# Shaping a nanobody against a pentatricopeptide repeat protein

A methionine juts from a helix in the middle of this site, with a histidine and a tyrosine to one side and leucines and a glutamate to the other. The target is a pentatricopeptide repeat-containing protein from fabids, possibly a single domain of it, and the binder is a nanobody.

Target: MKSVYDLEPNIKHYGCMIDLLGRAGQLEEAEELVRSMPMRADIVIWGTLLAACRTHGNVEIGERAARSLAALEPSHGGSRVLLSNIYADAGRWEDVSVVRRVMQSQKTNRMPGCSGFVR

Starting nanobody: QVQLQESGGGLVQSGGSLRLSCAASRNVFSFLLMGWYRQAPGNQRELVASIFSDGNTSYVDSVKGRFTISRDIAENTVYLQMNSLNPEDTAVYYCKGWMLERDLIQTYWGKGTQVTVSS

Backbone model:
Amino acid sequence: MKSVYDLEPNIKHYGCMIDLLGRAGQLEEAEELVRSMPMRADIVIWGTLLAACRTHGNVEIGERAARSLAALEPSHGGSRVLLSNIYADAGRWEDVSVVRRVMQSQKTNRMPGCSGFVR
Amino acid sequence: QVQLQESGGGLVQSGGSLRLSCAASRNVFSFLLMGWYRQAPGNQRELVASIFSDGNTSYVDSVKGRFTISRDIAENTVYLQMNSLNPEDTAVYYCKGWMLERDLIQTYWGKGTQVTVSS
Repeated sequence: MKSVYDLEPNIKHYGCMIDLLGRAGQLEEAEELVRSMPMRADIVIWGTLLAACRTHGNVEIGERAARSLAALEPSHGGSRVLLSNIYADAGRWEDVSVVRRVMQSQKTNRMPGCSGFVR
Repeated sequence: QVQLQESGGGLVQSGGSLRLSCAASRNVFSFLLMGWYRQAPGNQRELVASIFSDGNTSYVDSVKGRFTISRDIAENTVYLQMNSLNPEDTAVYYCKGWMLERDLIQTYWGKGTQVTVSS
């Protein structure tokens, strides 16, 4: 049988809706659903929204999603890597430089499991 | 054009019951997700109950065990059965539907129905 983490099967249904909305580029509706769903969004759902923001070039929603993901996972640098990629894709090189300086100054010497996002 | 129309609101004593109806101009089983939101004065709308196209339901904690969302194909209607009502349930209740049309997810709102629970 499934683990304790599968006691909330409807979070997976909301995850599917977020993914569908994100792939369609309907990022405002996706963010609204994440915030209104009747259980707390997890790292996977915020990450799905953030990745869709990268794909569709939505910096404003991407910044908010990255902030929410970082609140759940403050010591993990994955949200900052995705955010810097959003800025780079948008040609916002000043913002890329700021995010990279923050990542370097925190002495997170290794990015575990994030090799594909950091050069 | 998809239309949603709520009915069934009204004034009820604390501990009482109401059943809200959301009549749809399209087959209610064709929505990816249908939900009931509520909004009390001065508050943001909150999603309190939802039903996915496969019949899975979810509820916020404050209404679990008291509210039941359901669908009826013959009436082409989504219901919200509200039992054991208390004054904190007082709000305008809105029906919302998500439908996939071509490459986009279209969303539709009803106009709302007032529920007032007296102490």

All structures here are computed, and every effect is judged from the modelled interface rather than measured. Numbering is sequential along each chain, not by an antibody scheme. Each step alters the working design, the best nanobody so far, and substitutions carry forward only where stated.

## The central helix and the nearby glutamate

In the nanobody's CDR2, F52 lies against target H13, Y14 and M17. What does F52→I do? Predicted binding is reduced, and the model cannot place the variant reliably. A branched side chain probably cannot cover these residues as a flat ring does.

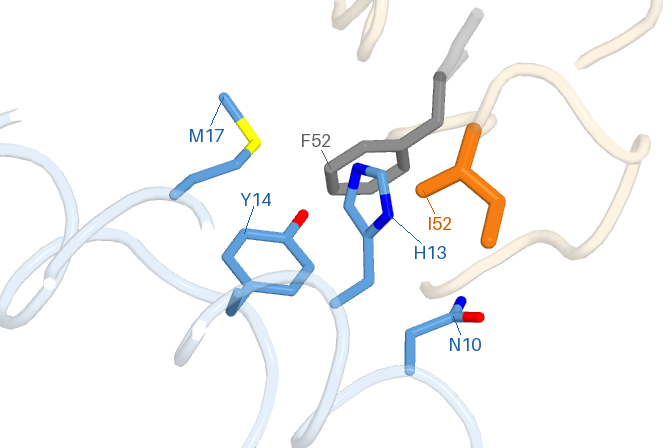
F52→I beside target H13, Y14 and M17, with the old side chain gray, the new one orange and target residues blue. The close-ups each come from a single predicted structure, whose polar contacts are dashed; the text goes by what most predictions agree on, which may be fewer bonds.

K96, at the base of CDR3, forms a salt bridge with target E29. How does K96→Y fare? It ranks lower, with an uncertain pose. Tyrosine can donate a hydrogen bond, but the missing positive charge likely matters more.

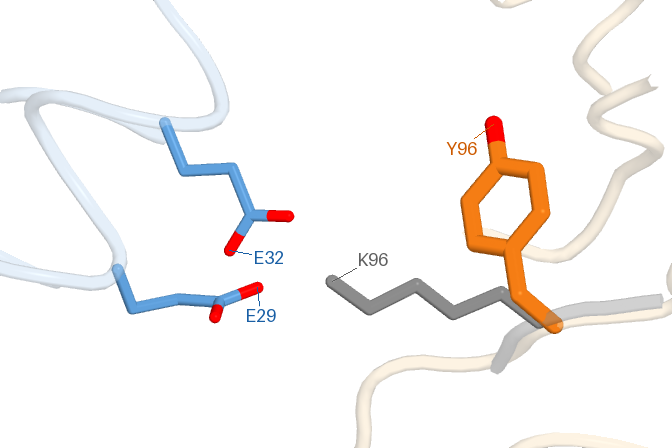
K96→Y near target E29 and E32, overlaid on the earlier pose.

What if F52→K puts a long, flexible chain against target H13, Y14 and M17? This is predicted to destabilize the complex, and no dependable arrangement emerges. Burying a charge where a ring sat is probably costly.

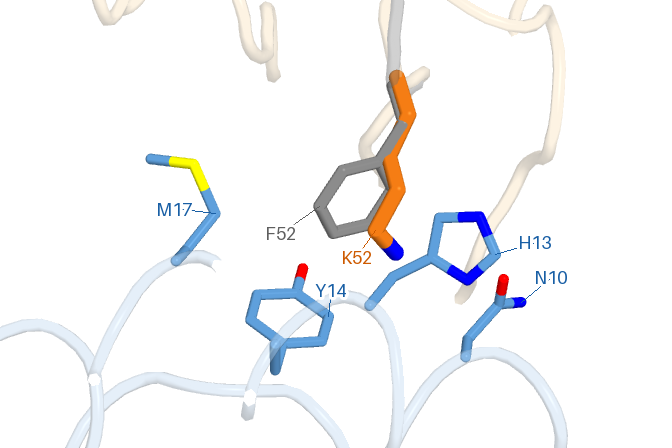
F52→K near target H13, Y14 and M17, overlaid on the earlier pose.

## CDR3 and the leucine patch

The nanobody's I105 touches target L20 and L21 and hydrogen-bonds to Q26 through its backbone, while T107 rests on target E29. What comes of I105→Y with T107→K? The pair is predicted to be deleterious, leaving the docking unresolved. Either larger side chain might crowd the interface.

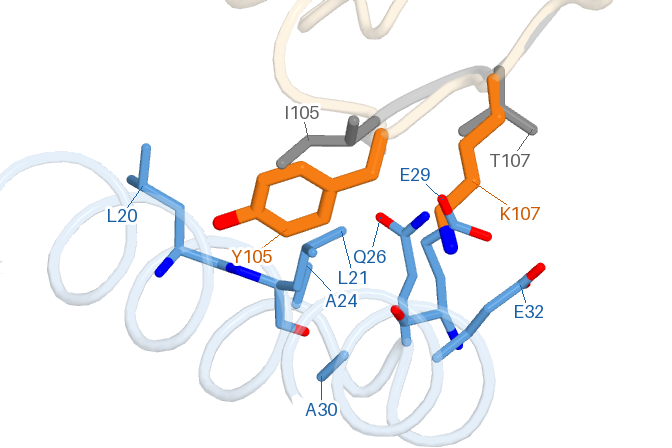
I105→Y and T107→K near target L20, L21, Q26 and E29, overlaid on the earlier pose.

How does I105→S alone affect that spot over the target's leucines? Predicted binding is reduced, with no trustworthy pose. Serine could still offer the backbone hydrogen bond, so the loss of nonpolar contact is the likelier cause.

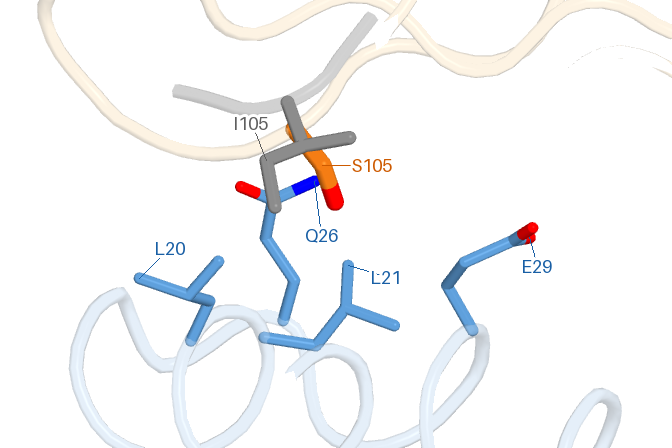
I105→S near target L20, L21 and Q26, overlaid on the earlier pose.

And T107→R, replacing the threonine that rests on target E29? The variant ranks lower and cannot be positioned with confidence. Opposite charges look attractive, but E29 already pairs with the nanobody's K96, and another long cation may fit poorly.

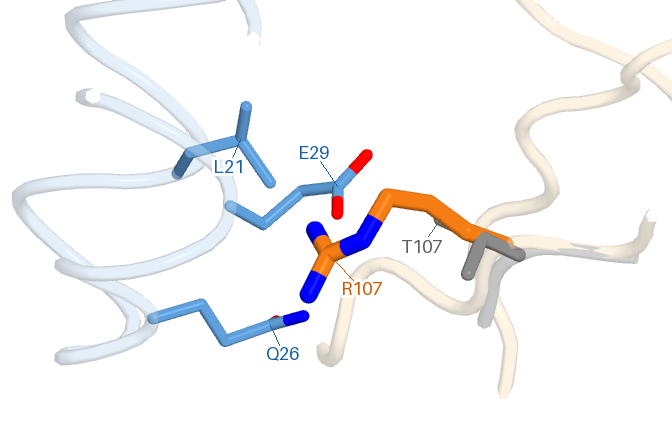
T107→R near target L21, Q26 and E29, overlaid on the earlier pose.

## The periphery and the core

F29 in CDR1 makes no lasting contact with the target. What follows from F29→S? Predicted binding is improved, and S29 joins the working design. The serine makes no lasting contact either, and the nanobody's W98 loses its hydrogen bond to target E29, so the contacts do not explain the gain.

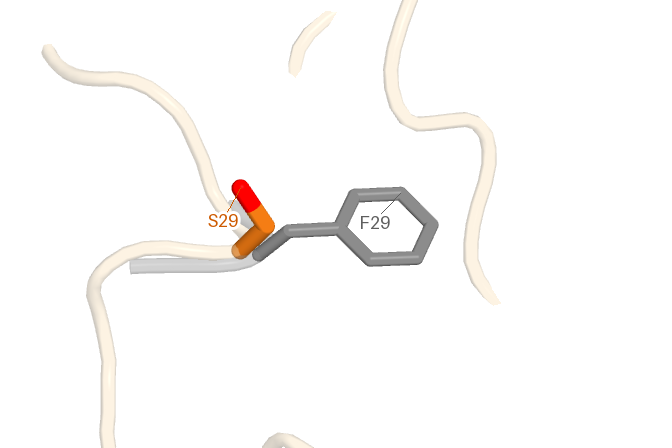
F29→S, with the old binder overlaid on the new pose and no target residue close enough to draw.

Y59 in CDR2 only grazes target P38. What is the effect of Y59→P? It is predicted to be deleterious, and the pose becomes doubtful. Proline restricts the backbone and may distort the neighboring stretch that meets target N10.

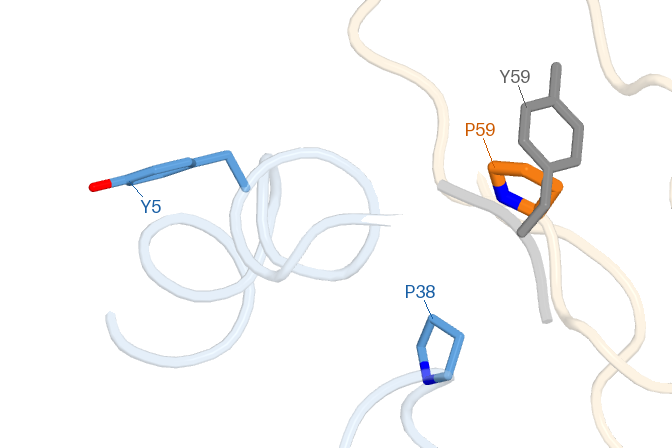
Y59→P near target Y5 and P38.

The nanobody's L33 and W98 both touch target M17, and its I105 covers target L20 and L21. How do L33→K, W98→T and I105→T fare together? They rank far lower, with no credible docking. Stripping nonpolar surface from the core is a plausible cause, though the blame cannot be apportioned.

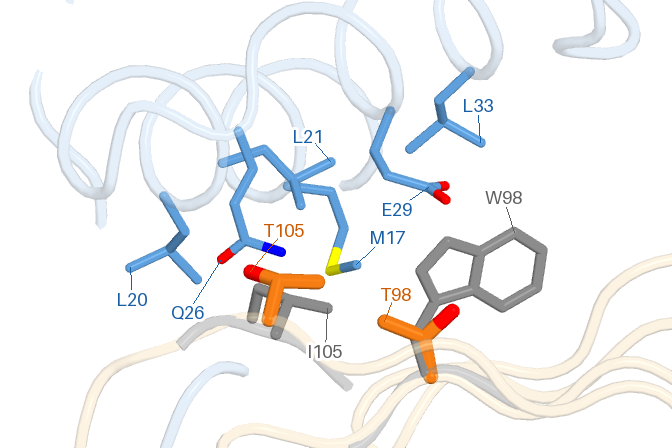
I105→T and W98→T near target M17, L20, L21 and L33, overlaid on the earlier pose.

F52 now contacts target H13 and Y14, and K96 still pairs with target E29. What about F52→Y with K96→Y? Predicted binding is sharply reduced, and the placement is unreliable. K96→Y was already unfavorable alone, so the cost of the hydroxyl at 52, if any, remains unknown.

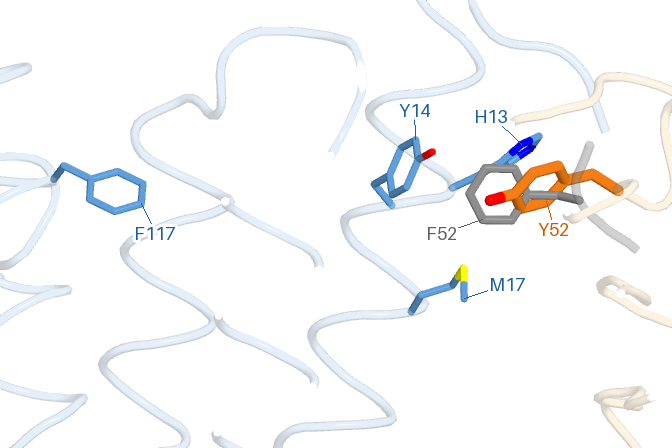
F52→Y near target H13, Y14 and M17.

## Side chains along CDR2 and CDR3

What happens when I105→V trims a carbon from the residue covering target L20 and L21? It is predicted to stabilize the complex and is carried forward. Valine keeps the L21 contact and the backbone bond to Q26, but loses L20 in this model. Unlike serine it stays nonpolar, and it may settle in more easily than isoleucine.

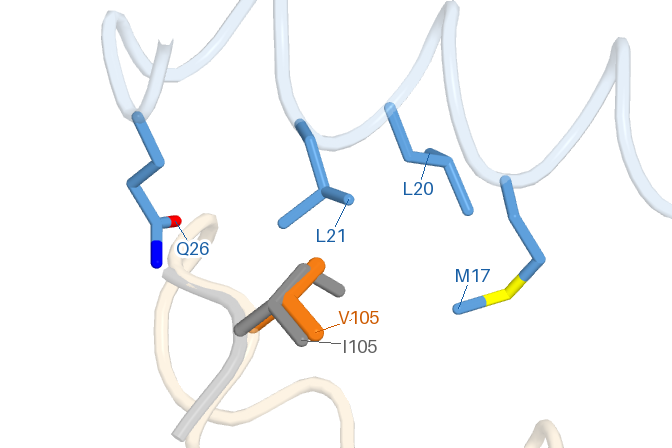
I105→V near target L20, L21 and Q26.

The nanobody's L33 leans on target M17, and S58 hydrogen-bonds to target N10. What do L33→I and S58→A do together? The variant ranks far lower, without a convincing pose. Altered branching beside M17 or the missing hydroxyl could contribute, but this step cannot separate them.

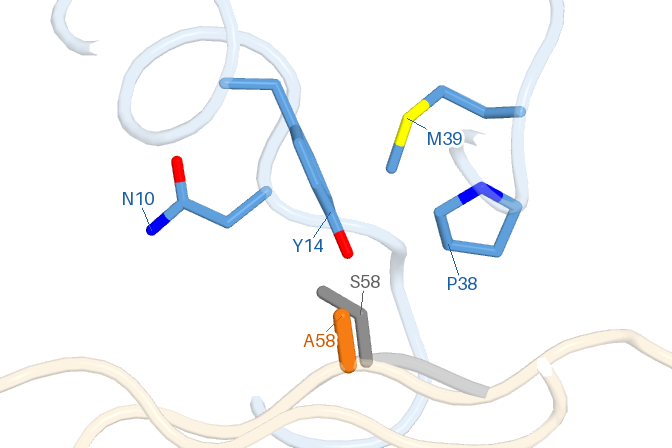
S58→A near target N10, Y14 and P38.

T57 binds target N10 through its backbone, L104 skims target A24 and Q26, and V105 touches target L21. What is the result of T57→S, L104→Y and V105→L? Predicted binding is reduced. The backbone bonds survive, Y104 meets Q26, and L105 reaches M17, L20 and L21, while the nanobody's N56 stops packing against target H13. Added contacts evidently need not mean a better design.

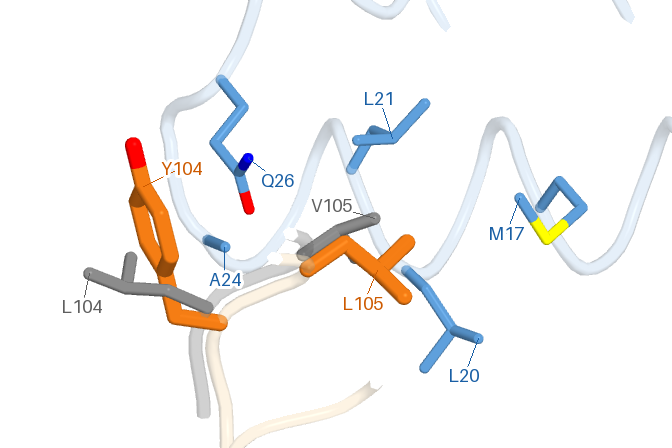
V105→L and L104→Y near target M17, L20, L21 and Q26.

S58 hydrogen-bonds to target N10, M99 has no persistent partner, and T107 sits on target E29. How do S58→D, M99→L and T107→I compare? Predicted binding is essentially unchanged, so the working design stands. D58 keeps the bond and packs against N10 and P38, L99 stays uninvolved, and I107 still meets E29. The nanobody's K96 gains a salt bridge to target E32 while N56 loses its packing on H13, so gains and losses may cancel.

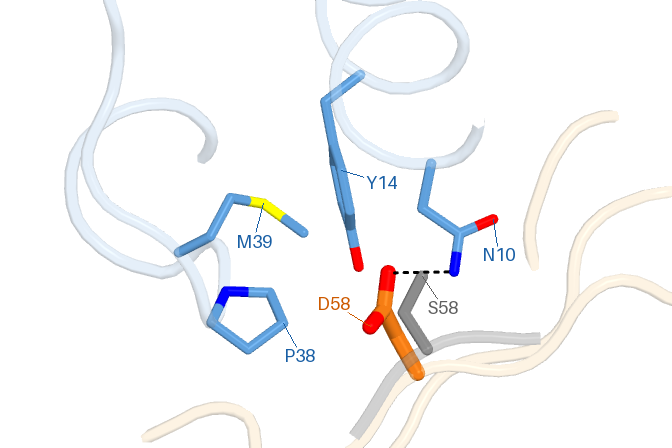
S58→D near target N10, Y14 and P38.

In the working design, W98 covers target M17 and L33 and again hydrogen-bonds to E29. What does W98→H bring? It is predicted to destabilize the complex severely, and the model finds no secure fit. Histidine is probably too small and polar for this nonpolar patch.

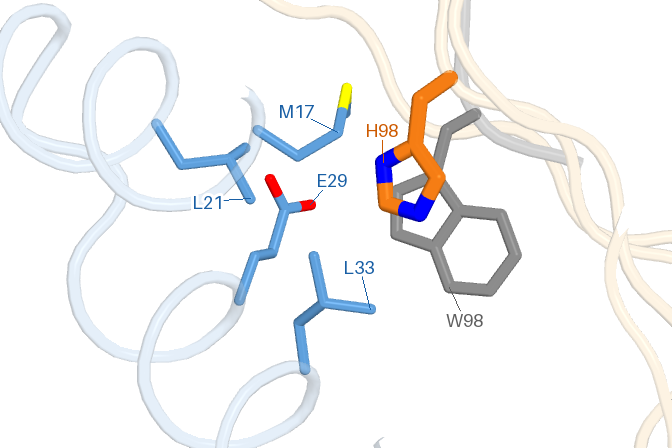
W98→H near target M17, E29 and L33.

## The tip of CDR3 and the methionine's surroundings

L100 has no regular target contact, and L104 just brushes target A24 and Q26. How do L100→R and L104→R fare? The pair is predicted to be beneficial, and both enter the working design. R100 packs against target L20 and R104 against Q26. Arginine may suit this rim by making contact while leaving its charge in water, though neither substitution is tested alone.

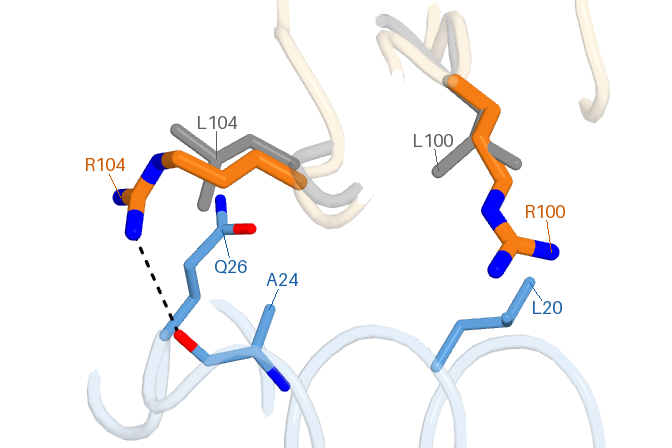
L104→R and L100→R near target L20, A24 and Q26.

L32 in CDR1 touches target M17. What does L32→N change? It is predicted to be neutral and is not retained. Asparagine keeps the contact, suggesting that this position does not need a nonpolar side chain.

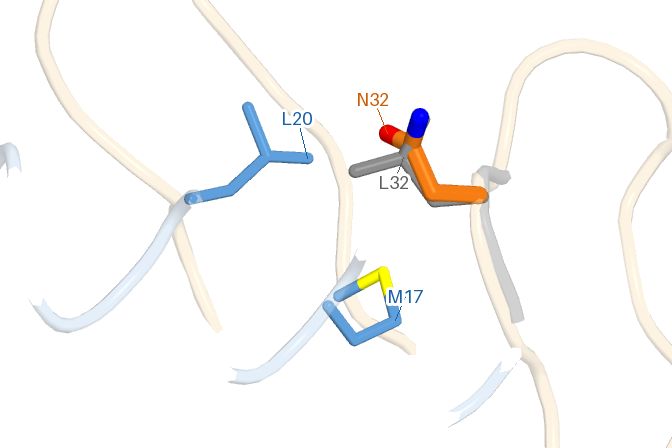
L32→N near target M17 and L20.

S58 now lies against target N10, W98 covers target M17 and L33, and D103 scarcely reaches target A24. What do S58→A, W98→Y and D103→G yield? The variant ranks about level and is set aside. A58 still meets N10, G103 remains marginal, and Y98 keeps both nonpolar contacts while packing on and hydrogen-bonding to E29. The nanobody's L47 shifts from target Y14 to M37 and P38. Alanine at 58 is tolerated here, which casts suspicion on L33→I in the earlier pairing.

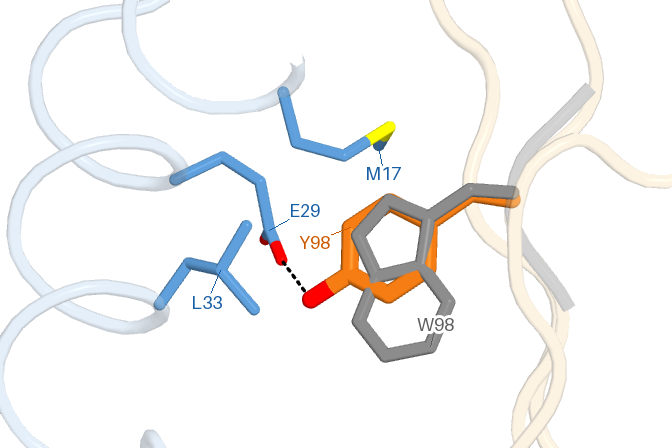
W98→Y near target M17, E29 and L33.

W98 covers target M17 and L33, V105 now touches target L20 and L21, and T107 hydrogen-bonds to target E29. What about W98→Y, V105→L and T107→I together? Predicted binding is improved, and all three are kept. Y98 retains tryptophan's contacts and adds packing and a hydrogen bond to E29, which I107 now packs against. L105 holds L21 and the backbone bond to Q26. Both it and R100 lose target L20, and L47 trades Y14 for P38. Each substitution appeared earlier in a set that brought no gain, so the benefit may depend on the combination or its background.

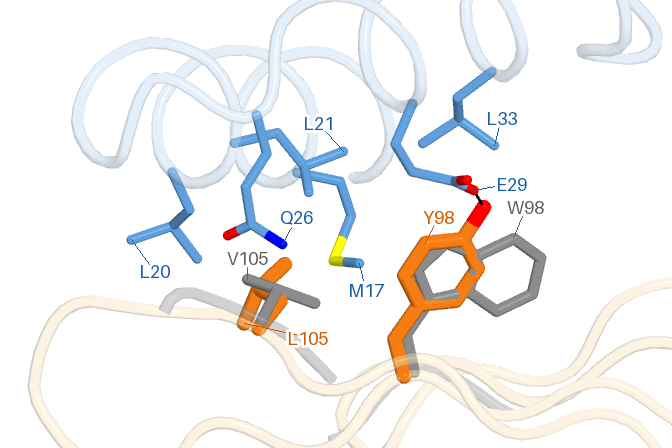
V105→L and W98→Y near target M17, L21, E29 and L33.

## The interface as a whole

The best design carries F29→S, W98→Y, L100→R, L104→R, I105→L and T107→I. It ranks far higher than the start, and its interface is predicted with confidence.

Final nanobody: QVQLQESGGGLVQSGGSLRLSCAASRNVSSFLLMGWYRQAPGNQRELVASIFSDGNTSYVDSVKGRFTISRDIAENTVYLQMNSLNPEDTAVYYCKGYMRERDRLQIYWGKGTQVTVSS

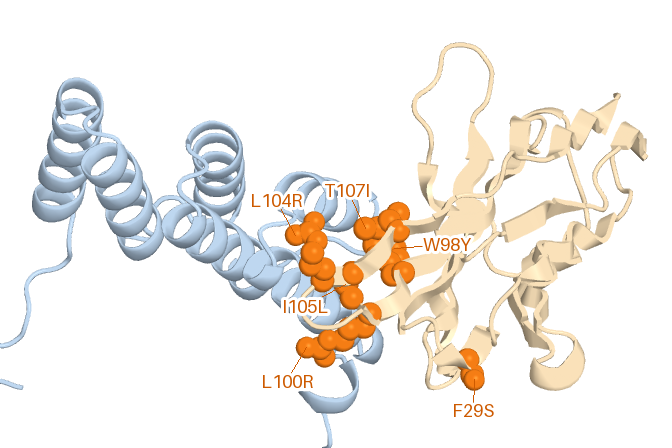
The final complex, with the target pale blue, the binder pale orange and side chains that differ from the start as orange spheres.

The predictions favor a nonpolar core around target M17, with leucine at binder position 33 and a large aromatic, tryptophan or tyrosine, at 98. They favor phenylalanine at 52 against target H13 and Y14, and lysine at 96 paired with target E29. Position 105 suits an aliphatic side chain over target L21, with its backbone bonded to Q26. At the margins, the models prefer serine at 29 and the arginine pair at 100 and 104, accept threonine or isoleucine at 107, and allow some variety at 32 and 58.

They disfavor isoleucine or lysine at 52, tyrosine at 96, histidine at 98, serine at 105, proline at 59 and a long positive side chain at 107.